# Designing a nanobody against the addiction module toxin RelE

Target, RelE from Nanoarchaeota: MFTIEYTDKVNKFLDKVKNRDPILYKSIVRKIEQIEESPYRFKPLRYDLKHYRRVHVKEPFVLVYKIDEKNRKIIIIDIDHHDKIYKKRFE

Starting nanobody, numbered sequentially like the target: QVQLQESGGGLVQAGGSLRLSCAASGRTSNVNGIGWFRQAPGKEREFVATVRRLLDEKVYADFVKGRFTLSRDNAKNMVYLQMNSLKPEDTAVYYCGASQHARIVRRPEDYAYWGQGTQVTVSS

Structure prediction before any mutation:
């Protein structure tokens, strides 16, 4: 069973939206549960970034995560506006 | 890289109350749940109660039957277990554990970090 880690950016985002947008917050948490249950359920971020996946949460936000198969760990990398997500660089 | 420290154990008469505390330190942003377990001599570690980090969802073992209550102080990275109406069969070492799973988990093997435990003894 995979474990879940969060980047500092994601933790700050969650703290910010918890009270300001509870619907978005709940959507994010439900998607993280789905990711833990089925890590490959959602599409790759790009075809050349096979270890990075993305899922839409409450519009217009997208959640990006990485699957570390070797360590059986999922890293929640970023949550941001879809316009910004698809223009960002990921390593 | 997460450290947990239990406190609040002790000796109490049947029907009495104790409040256990679990202090978390280190990389607590990766802790997704804090659970309480107990272990009596010669027995396996038994699930008592757990709470999720991102949602304030709490789950209790059936034997609790409303006698124990979890609460959190997120500013202090503390989780509390208020134990009321204590019975001699509640006598055990109580451990807090930290989970890195987003869902509710109840098995000891699902918890990556543990405290050293605090003794609770309930006299008849």
């Amino acid at each position: 069973m995979f474990t879940i880690e969060y980047t500092d950016k994601v933790n700050k985002f969650l703290d910010k939206v918890k009270n300001r947008d509870p619907i978005l917050y709940k959507s994010i948490v439900r998607k993280i549960e789905q990711i833990e249950e089925s890590p490959y359920r959602f599409k790759p971020l790009r075809y050349d970034l096979k270890h990075y996946r993305r899922v839409h949460v409450k519009e217009p936000f997208v959640l990006v995560y990485k699957i570390d198969e070797k360590n059986r760990k999922i890293i929640i990398i970023d949550i941001d506006h879809h316009d910004k997500i698809y223009k960002k660089r990921f390593e | 890289q997460v450290q947990l420290q239990e406190s609040g154990g002790g000796l109490v008469q049947a029907g009495g109350s104790l409040r256990l505390s679990c202090a978390a330190s280190g990389r607590t942003s990766n802790v997704n749940g804090i659970g309480w377990f107990r272990q009596a001599p010669g027995k396996e570690r038994e699930f008592v109660a757990t709470v999720r980090r991102l949602l304030d969802e709490k789950v209790y073992a059936d034997f609790v039957k409303g006698r124990f209550t979890l609460s959190r102080d997120n500013a202090k990275n503390m989780v509390y277990l208020q134990m009321n109406s204590l019975k001699p069969e509640d006598t055990a070492v109580y451990y807090c554990g930290a989970s890195q799973h987003a869902r509710i988990v109840r098995r000891p093997e699902d918890y990556a970090y543990w405290g050293q435990g605090t003794q609770v003894t309930v006299s008849s």

All structures and binding outcomes here are computed, not measured.

## L54M + H101G

Is predicted binding stronger or weaker with L54M + H101G? Much weaker, so the starting nanobody remains the parent sequence.

In CDR2, Met54 reaches target Ile32 but loses leucine's contacts with Leu14 and Tyr25. In CDR3, Gly101 gives up histidine's packing on target Met1 and Thr3 and its hydrogen bonds to Phe2 and Glu36. The binder also loses two hydrogen bonds to the target's Ile4 backbone, suggesting a loosened grip on that strand.

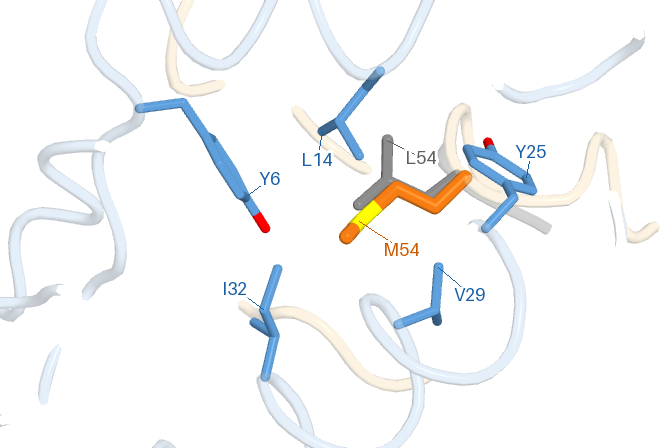
L54M near target Tyr6, Leu14, Val29 and Ile32, with the old side chain gray, the new one orange and target residues blue. These views use one predicted model apiece and draw its polar contacts as dashes; the text follows the consensus of the predictions, so the two can differ.

## H101Y + A102M

Is H101Y + A102M predicted to bind more strongly than the parent sequence? Yes, and both mutations carry forward.

Tyr101 trades histidine's hydrogen bonds for packing across target Met1, Phe2 and Thr3. Met102 keeps alanine's backbone hydrogen bond to target Glu36 and extends to Ile4 and Ile32. Covering more nonpolar surface probably helps, though neither mutation can be credited alone.

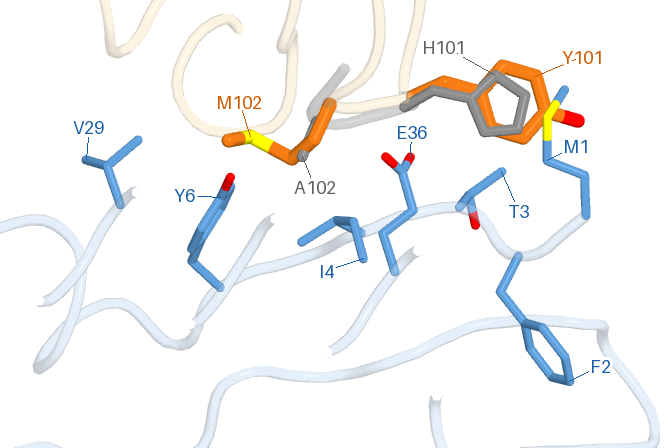
H101Y + A102M with target Met1, Phe2, Thr3, Ile4 and Glu36.

## R103K

Does R103K leave predicted affinity intact? Yes, it is about equal, and the parent sequence keeps Arg103.

Like arginine, this CDR3 lysine lies against target Met1 and Glu36 and hydrogen-bonds to Glu36 through its backbone. Either long, positive side chain seems to serve.

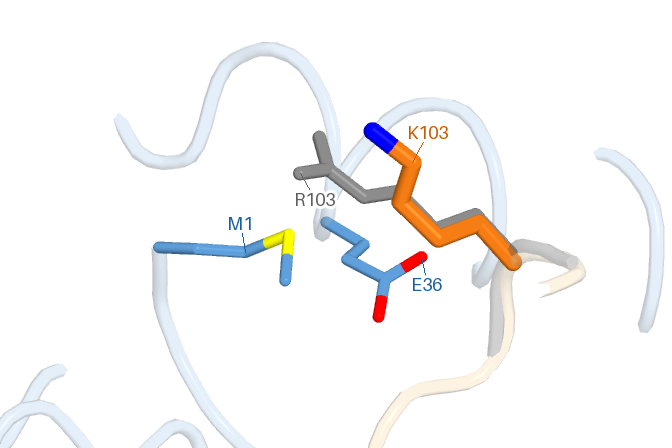
R103K beside target Met1 and Glu36.

## N30F + L54F + M102Y

In which direction does N30F + L54F + M102Y push predicted binding? Hardly anywhere, so the parent sequence stands.

Phe30 in CDR1 still touches target Glu5 but loses asparagine's hydrogen bond to the Tyr6 backbone. Phe54 adds packing on target Tyr25. Tyr102 gains contacts with target Val29 and Glu33, while binder Arg103 lets go of Glu36. The aromatic rings appear to fit, with gains and losses perhaps cancelling.

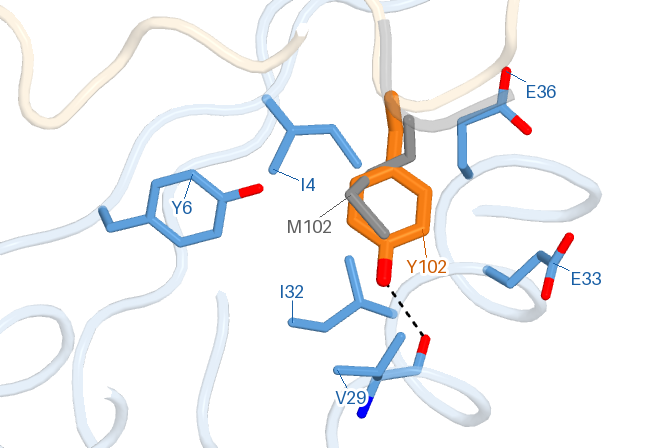
M102Y among target Ile4, Val29, Ile32, Glu33 and Glu36.

## M102E + R103N

Is M102E + R103N a predicted gain, a loss or neutral? A large loss, and it is set aside.

No reliable bound arrangement emerges, so any explanation rests on the old contacts. Glutamate would put a negative charge where methionine met target Ile4 and Ile32, close to acidic Glu36. Asparagine may be too short to replace arginine against target Met1.

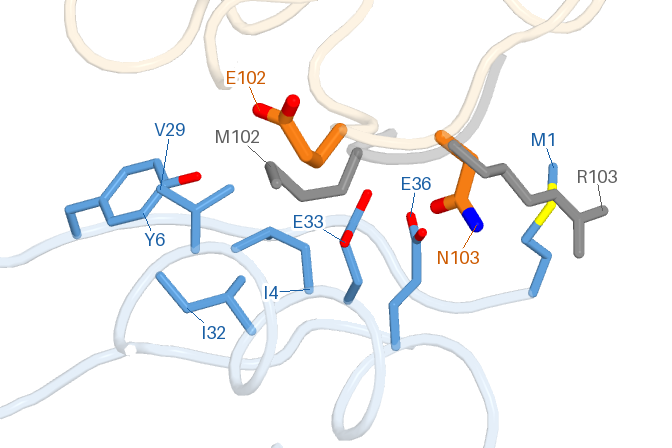
M102E + R103N laid onto the earlier design's pose, near target Met1, Ile4, Ile32 and Glu36.

## N32S + R53S

How does N32S + R53S compare with the parent sequence? It is predicted to bind far less well and is dropped.

Asn32 in CDR1 hydrogen-bonds to the target's Ile4 backbone and to Tyr6, on which it also packs. The shorter serine only grazes them. Arg53 in CDR2 had little contact to lose in this parent sequence, making position 32 the likelier cause.

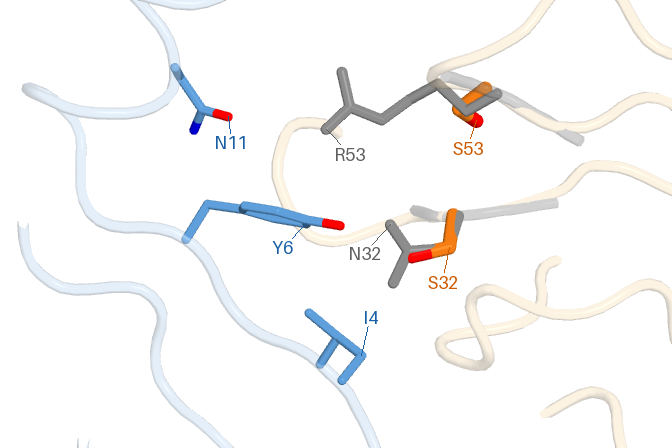
N32S + R53S with target Ile4, Tyr6 and Asn11.

## G33S + Q100L + M102L

Stronger or weaker: which describes predicted binding with G33S + Q100L + M102L? Stronger, and all three join the parent sequence.

Ser33 in CDR1, like glycine, makes no lasting target contact. Leu100 in CDR3 preserves glutamine's packing on target Thr3 and its backbone pairing with Ile4. Leu102 stays on target Ile32, exchanges Ile4 for Glu33 and keeps the backbone bond to Glu36. These small shifts do not clearly explain the gain.

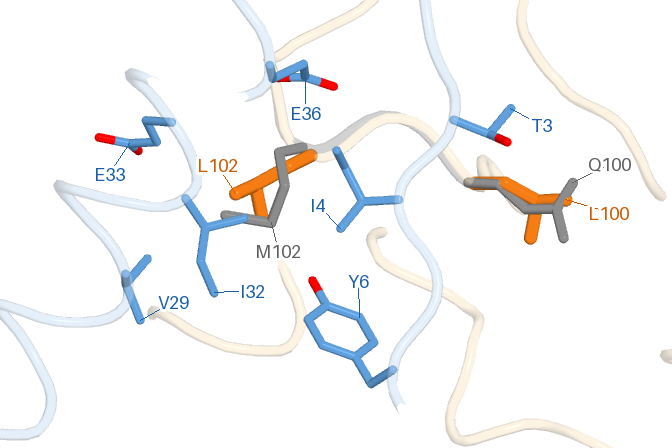
M102L and Q100L with target Thr3, Ile4, Ile32, Glu33 and Glu36.

## L100I + Y101V + R103K

Is L100I + Y101V + R103K a stronger predicted binder than the parent sequence? No, it is far weaker and goes no further.

The model cannot place this design with confidence. Lys103 was tolerated alone, which points toward the other mutations. Valine cannot match tyrosine's spread over target Met1 to Thr3, and two adjacent residues that branch near the backbone might disturb the pairing with target Ile4.

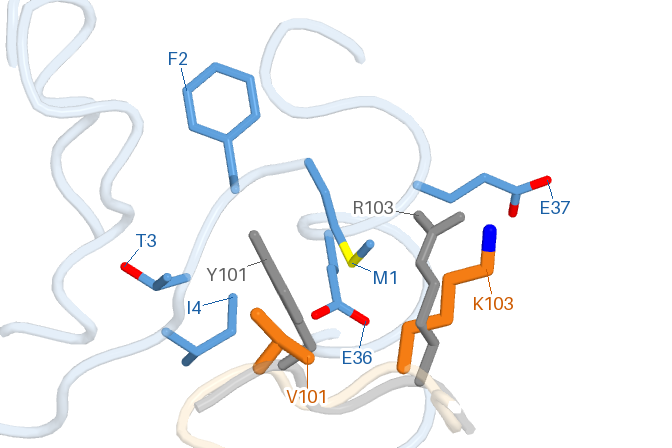
Y101V and R103K near target Met1, Phe2, Thr3 and Glu36.

## S29Y + Y101T

Does predicted affinity survive S29Y + Y101T? No, it drops sharply, and the parent sequence is retained.

Ser29 in CDR1 had picked up a hydrogen bond to target Asn11, which the bulky tyrosine does not keep. Thr101 merely brushes target Phe2 and Glu36, abandoning the ring's broad packing. Either loss could contribute.

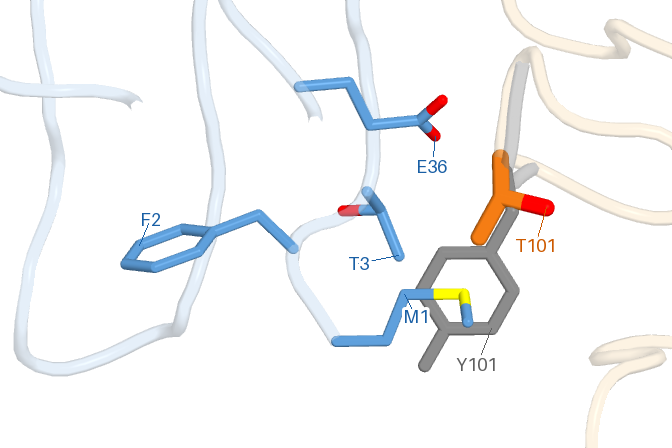
Y101T beside target Met1, Phe2, Thr3 and Glu36.

## L100K

Which way does L100K move predicted binding? It stays about level, and Leu100 remains.

Lysine packs on target Thr3 and pairs with the Ile4 backbone, as leucine and glutamine did. A bond between backbones needs no particular side chain, which may explain the tolerance.

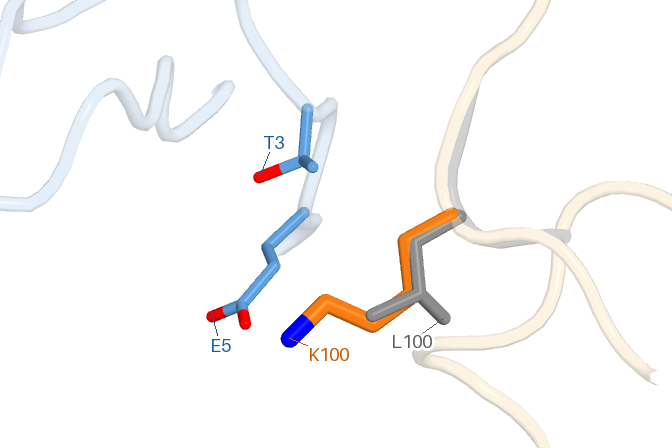
L100K near target Thr3 and Glu5.

## R52V + Y101R

Would you label R52V + Y101R a predicted gain, a loss or neutral? A heavy loss, leaving the parent sequence unchanged.

Val52 in CDR2 loses arginine's salt bridge to target Glu33 and finds no replacement contact. Arg101 forms a salt bridge to target Glu36 and a hydrogen bond to the Phe2 backbone, but no longer packs on Phe2. The new charge pair does not appear to cover the losses.

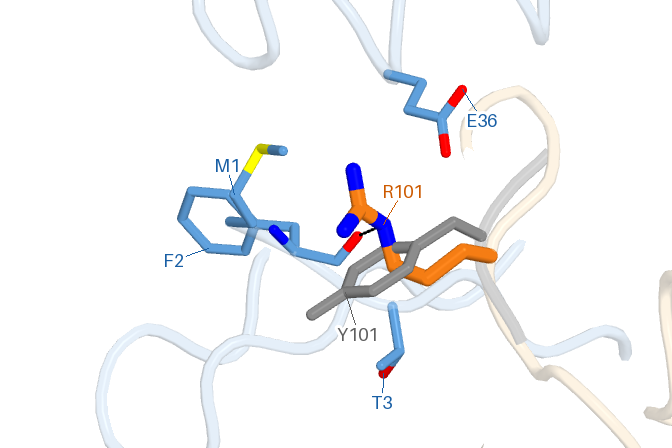
Y101R with target Met1, Phe2, Thr3 and Glu36.

## E57I

How does E57I fare against the parent sequence? It is predicted to bind better and is carried forward.

Glu57 in CDR2 sat near target Glu33, another negative charge. Isoleucine makes no steady target contact, so the benefit probably comes from removing repulsion. Nearby contacts also rearrange: binder Arg53 replaces Ser29 in bonding to target Asn11, and binder Leu55 takes over Leu54's backbone bond to target Tyr25.

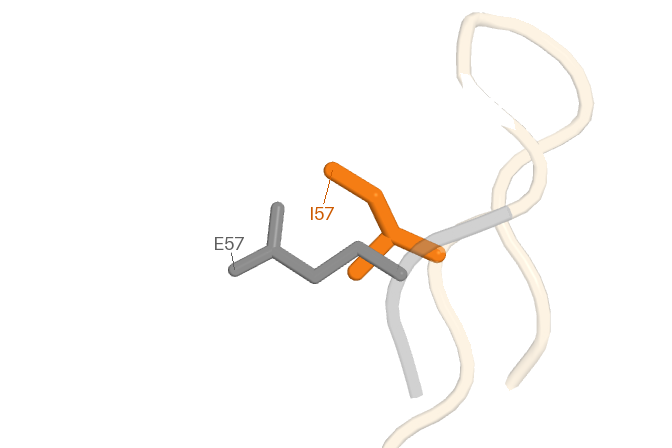
E57I, with no target residue close enough to be drawn.

## Y101F + R103I

Is stronger or weaker the word for predicted binding with Y101F + R103I? Weaker by a wide margin, so neither mutation is kept.

No dependable complex is modelled. Phenylalanine keeps the ring that covered target Met1 to Thr3 and lacks only the hydroxyl. Isoleucine removes a long, positive side chain beside target Glu36. That is the more drastic change, but their effects cannot be separated.

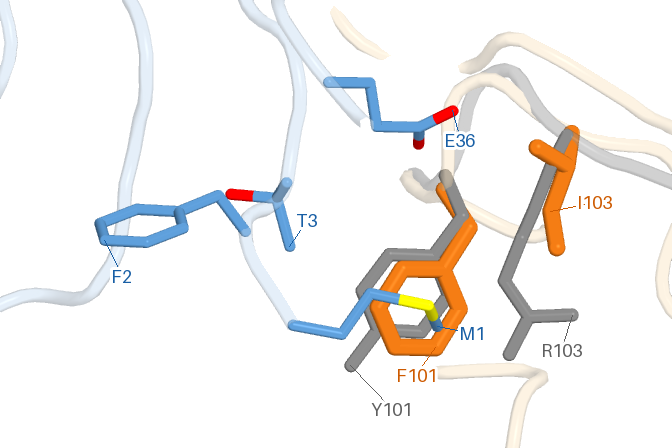
Y101F + R103I laid onto the earlier design's pose, near target Met1, Phe2, Thr3 and Glu36.

## R52L

Is R52L expected to bind more strongly than the parent sequence? No, much more weakly, and Arg52 stays.

Leucine cannot form the salt bridge to target Glu33 and makes no stable contact. Binder Leu54 and Leu55 also lose some packing on target Tyr25 and Lys26. This single mutation shows that Arg52 matters in the model, probably through its charge, and it could account for much of the loss with R52V + Y101R.

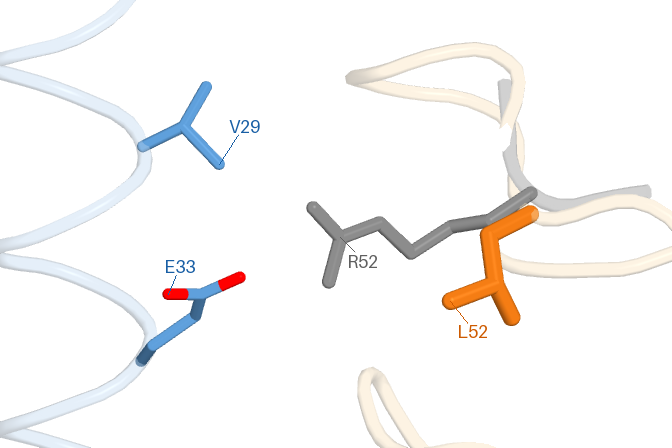
R52L near target Val29 and Glu33.

## N32Y + R53I

Does N32Y + R53I preserve predicted affinity? No, it falls steeply, and the design is discarded.

The binder's placement becomes uncertain. Tyrosine may be too large for the spot where Asn32 bonds to target Ile4 and Tyr6, and isoleucine's side chain cannot reproduce Arg53's hydrogen bond to target Asn11.

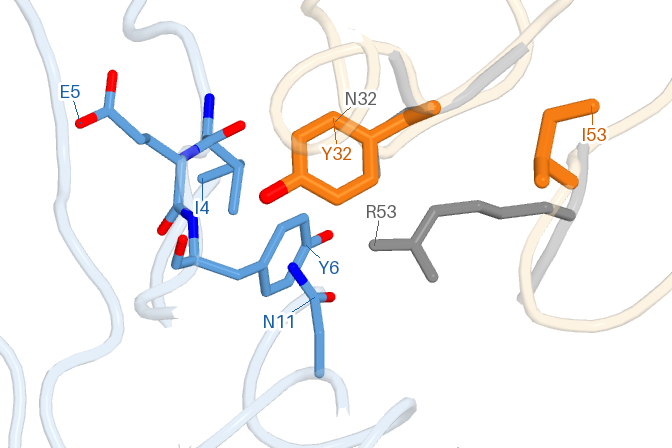
N32Y + R53I laid onto the earlier design's pose, near target Ile4, Tyr6 and Asn11.

## L100F + L102K

In which direction does L100F + L102K send predicted binding? Far downward, so the parent sequence holds.

There is no trustworthy model of the complex. A rigid ring at 100 might crowd the backbone pairing with target Ile4. Lys102 would bring a charge against nonpolar target Ile32, which may be unfavorable despite the nearby glutamates.

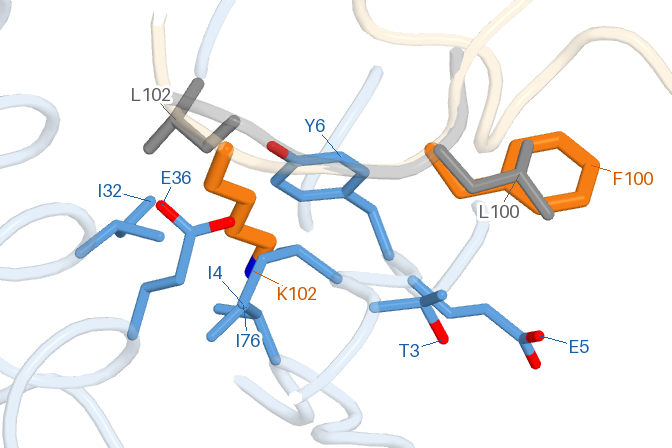
L102K and L100F laid onto the earlier design's pose, near target Thr3, Ile4, Ile32 and Glu36.

## What this target wants from a binder

The best design carries G33S + E57I + Q100L + H101Y + A102L. It has a confidently modelled interface and is predicted to bind far better than the starting nanobody.

Final sequence: QVQLQESGGGLVQAGGSLRLSCAASGRTSNVNSIGWFRQAPGKEREFVATVRRLLDIKVYADFVKGRFTLSRDNAKNMVYLQMNSLKPEDTAVYYCGASLYLRIVRRPEDYAYWGQGTQVTVSS

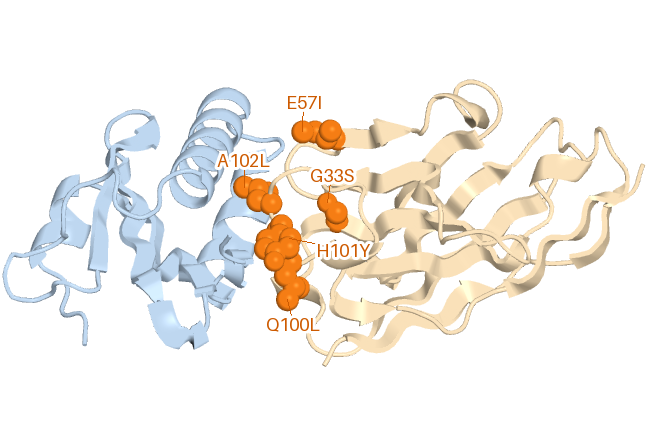
The final complex, with the target pale blue, the binder pale orange and side chains that differ from the start as orange spheres.

The predictions favor a binder that grips both the target's first strand and the helix running through Tyr25 to Glu36. On the strand, binder Asn32 supplies hydrogen bonds, and position 100 pairs with the target's Ile4 backbone while accepting leucine or lysine. Tyrosine is favored at 101, covering target Met1 to Thr3.

Along the helix, the predictions favor leucines at binder positions 54 and 55 against target Tyr25 and Val29, and a sizeable uncharged residue at 102 against Ile32. They also favor Arg52 opposite target Glu33, and arginine or lysine at 103 beside Glu36.

The clearest things to avoid are losing Arg52 and placing a negative charge at 57. Small residues at 101, charges at 102 and replacements for Asn32 also look unfavorable, though each was tried only alongside other mutations.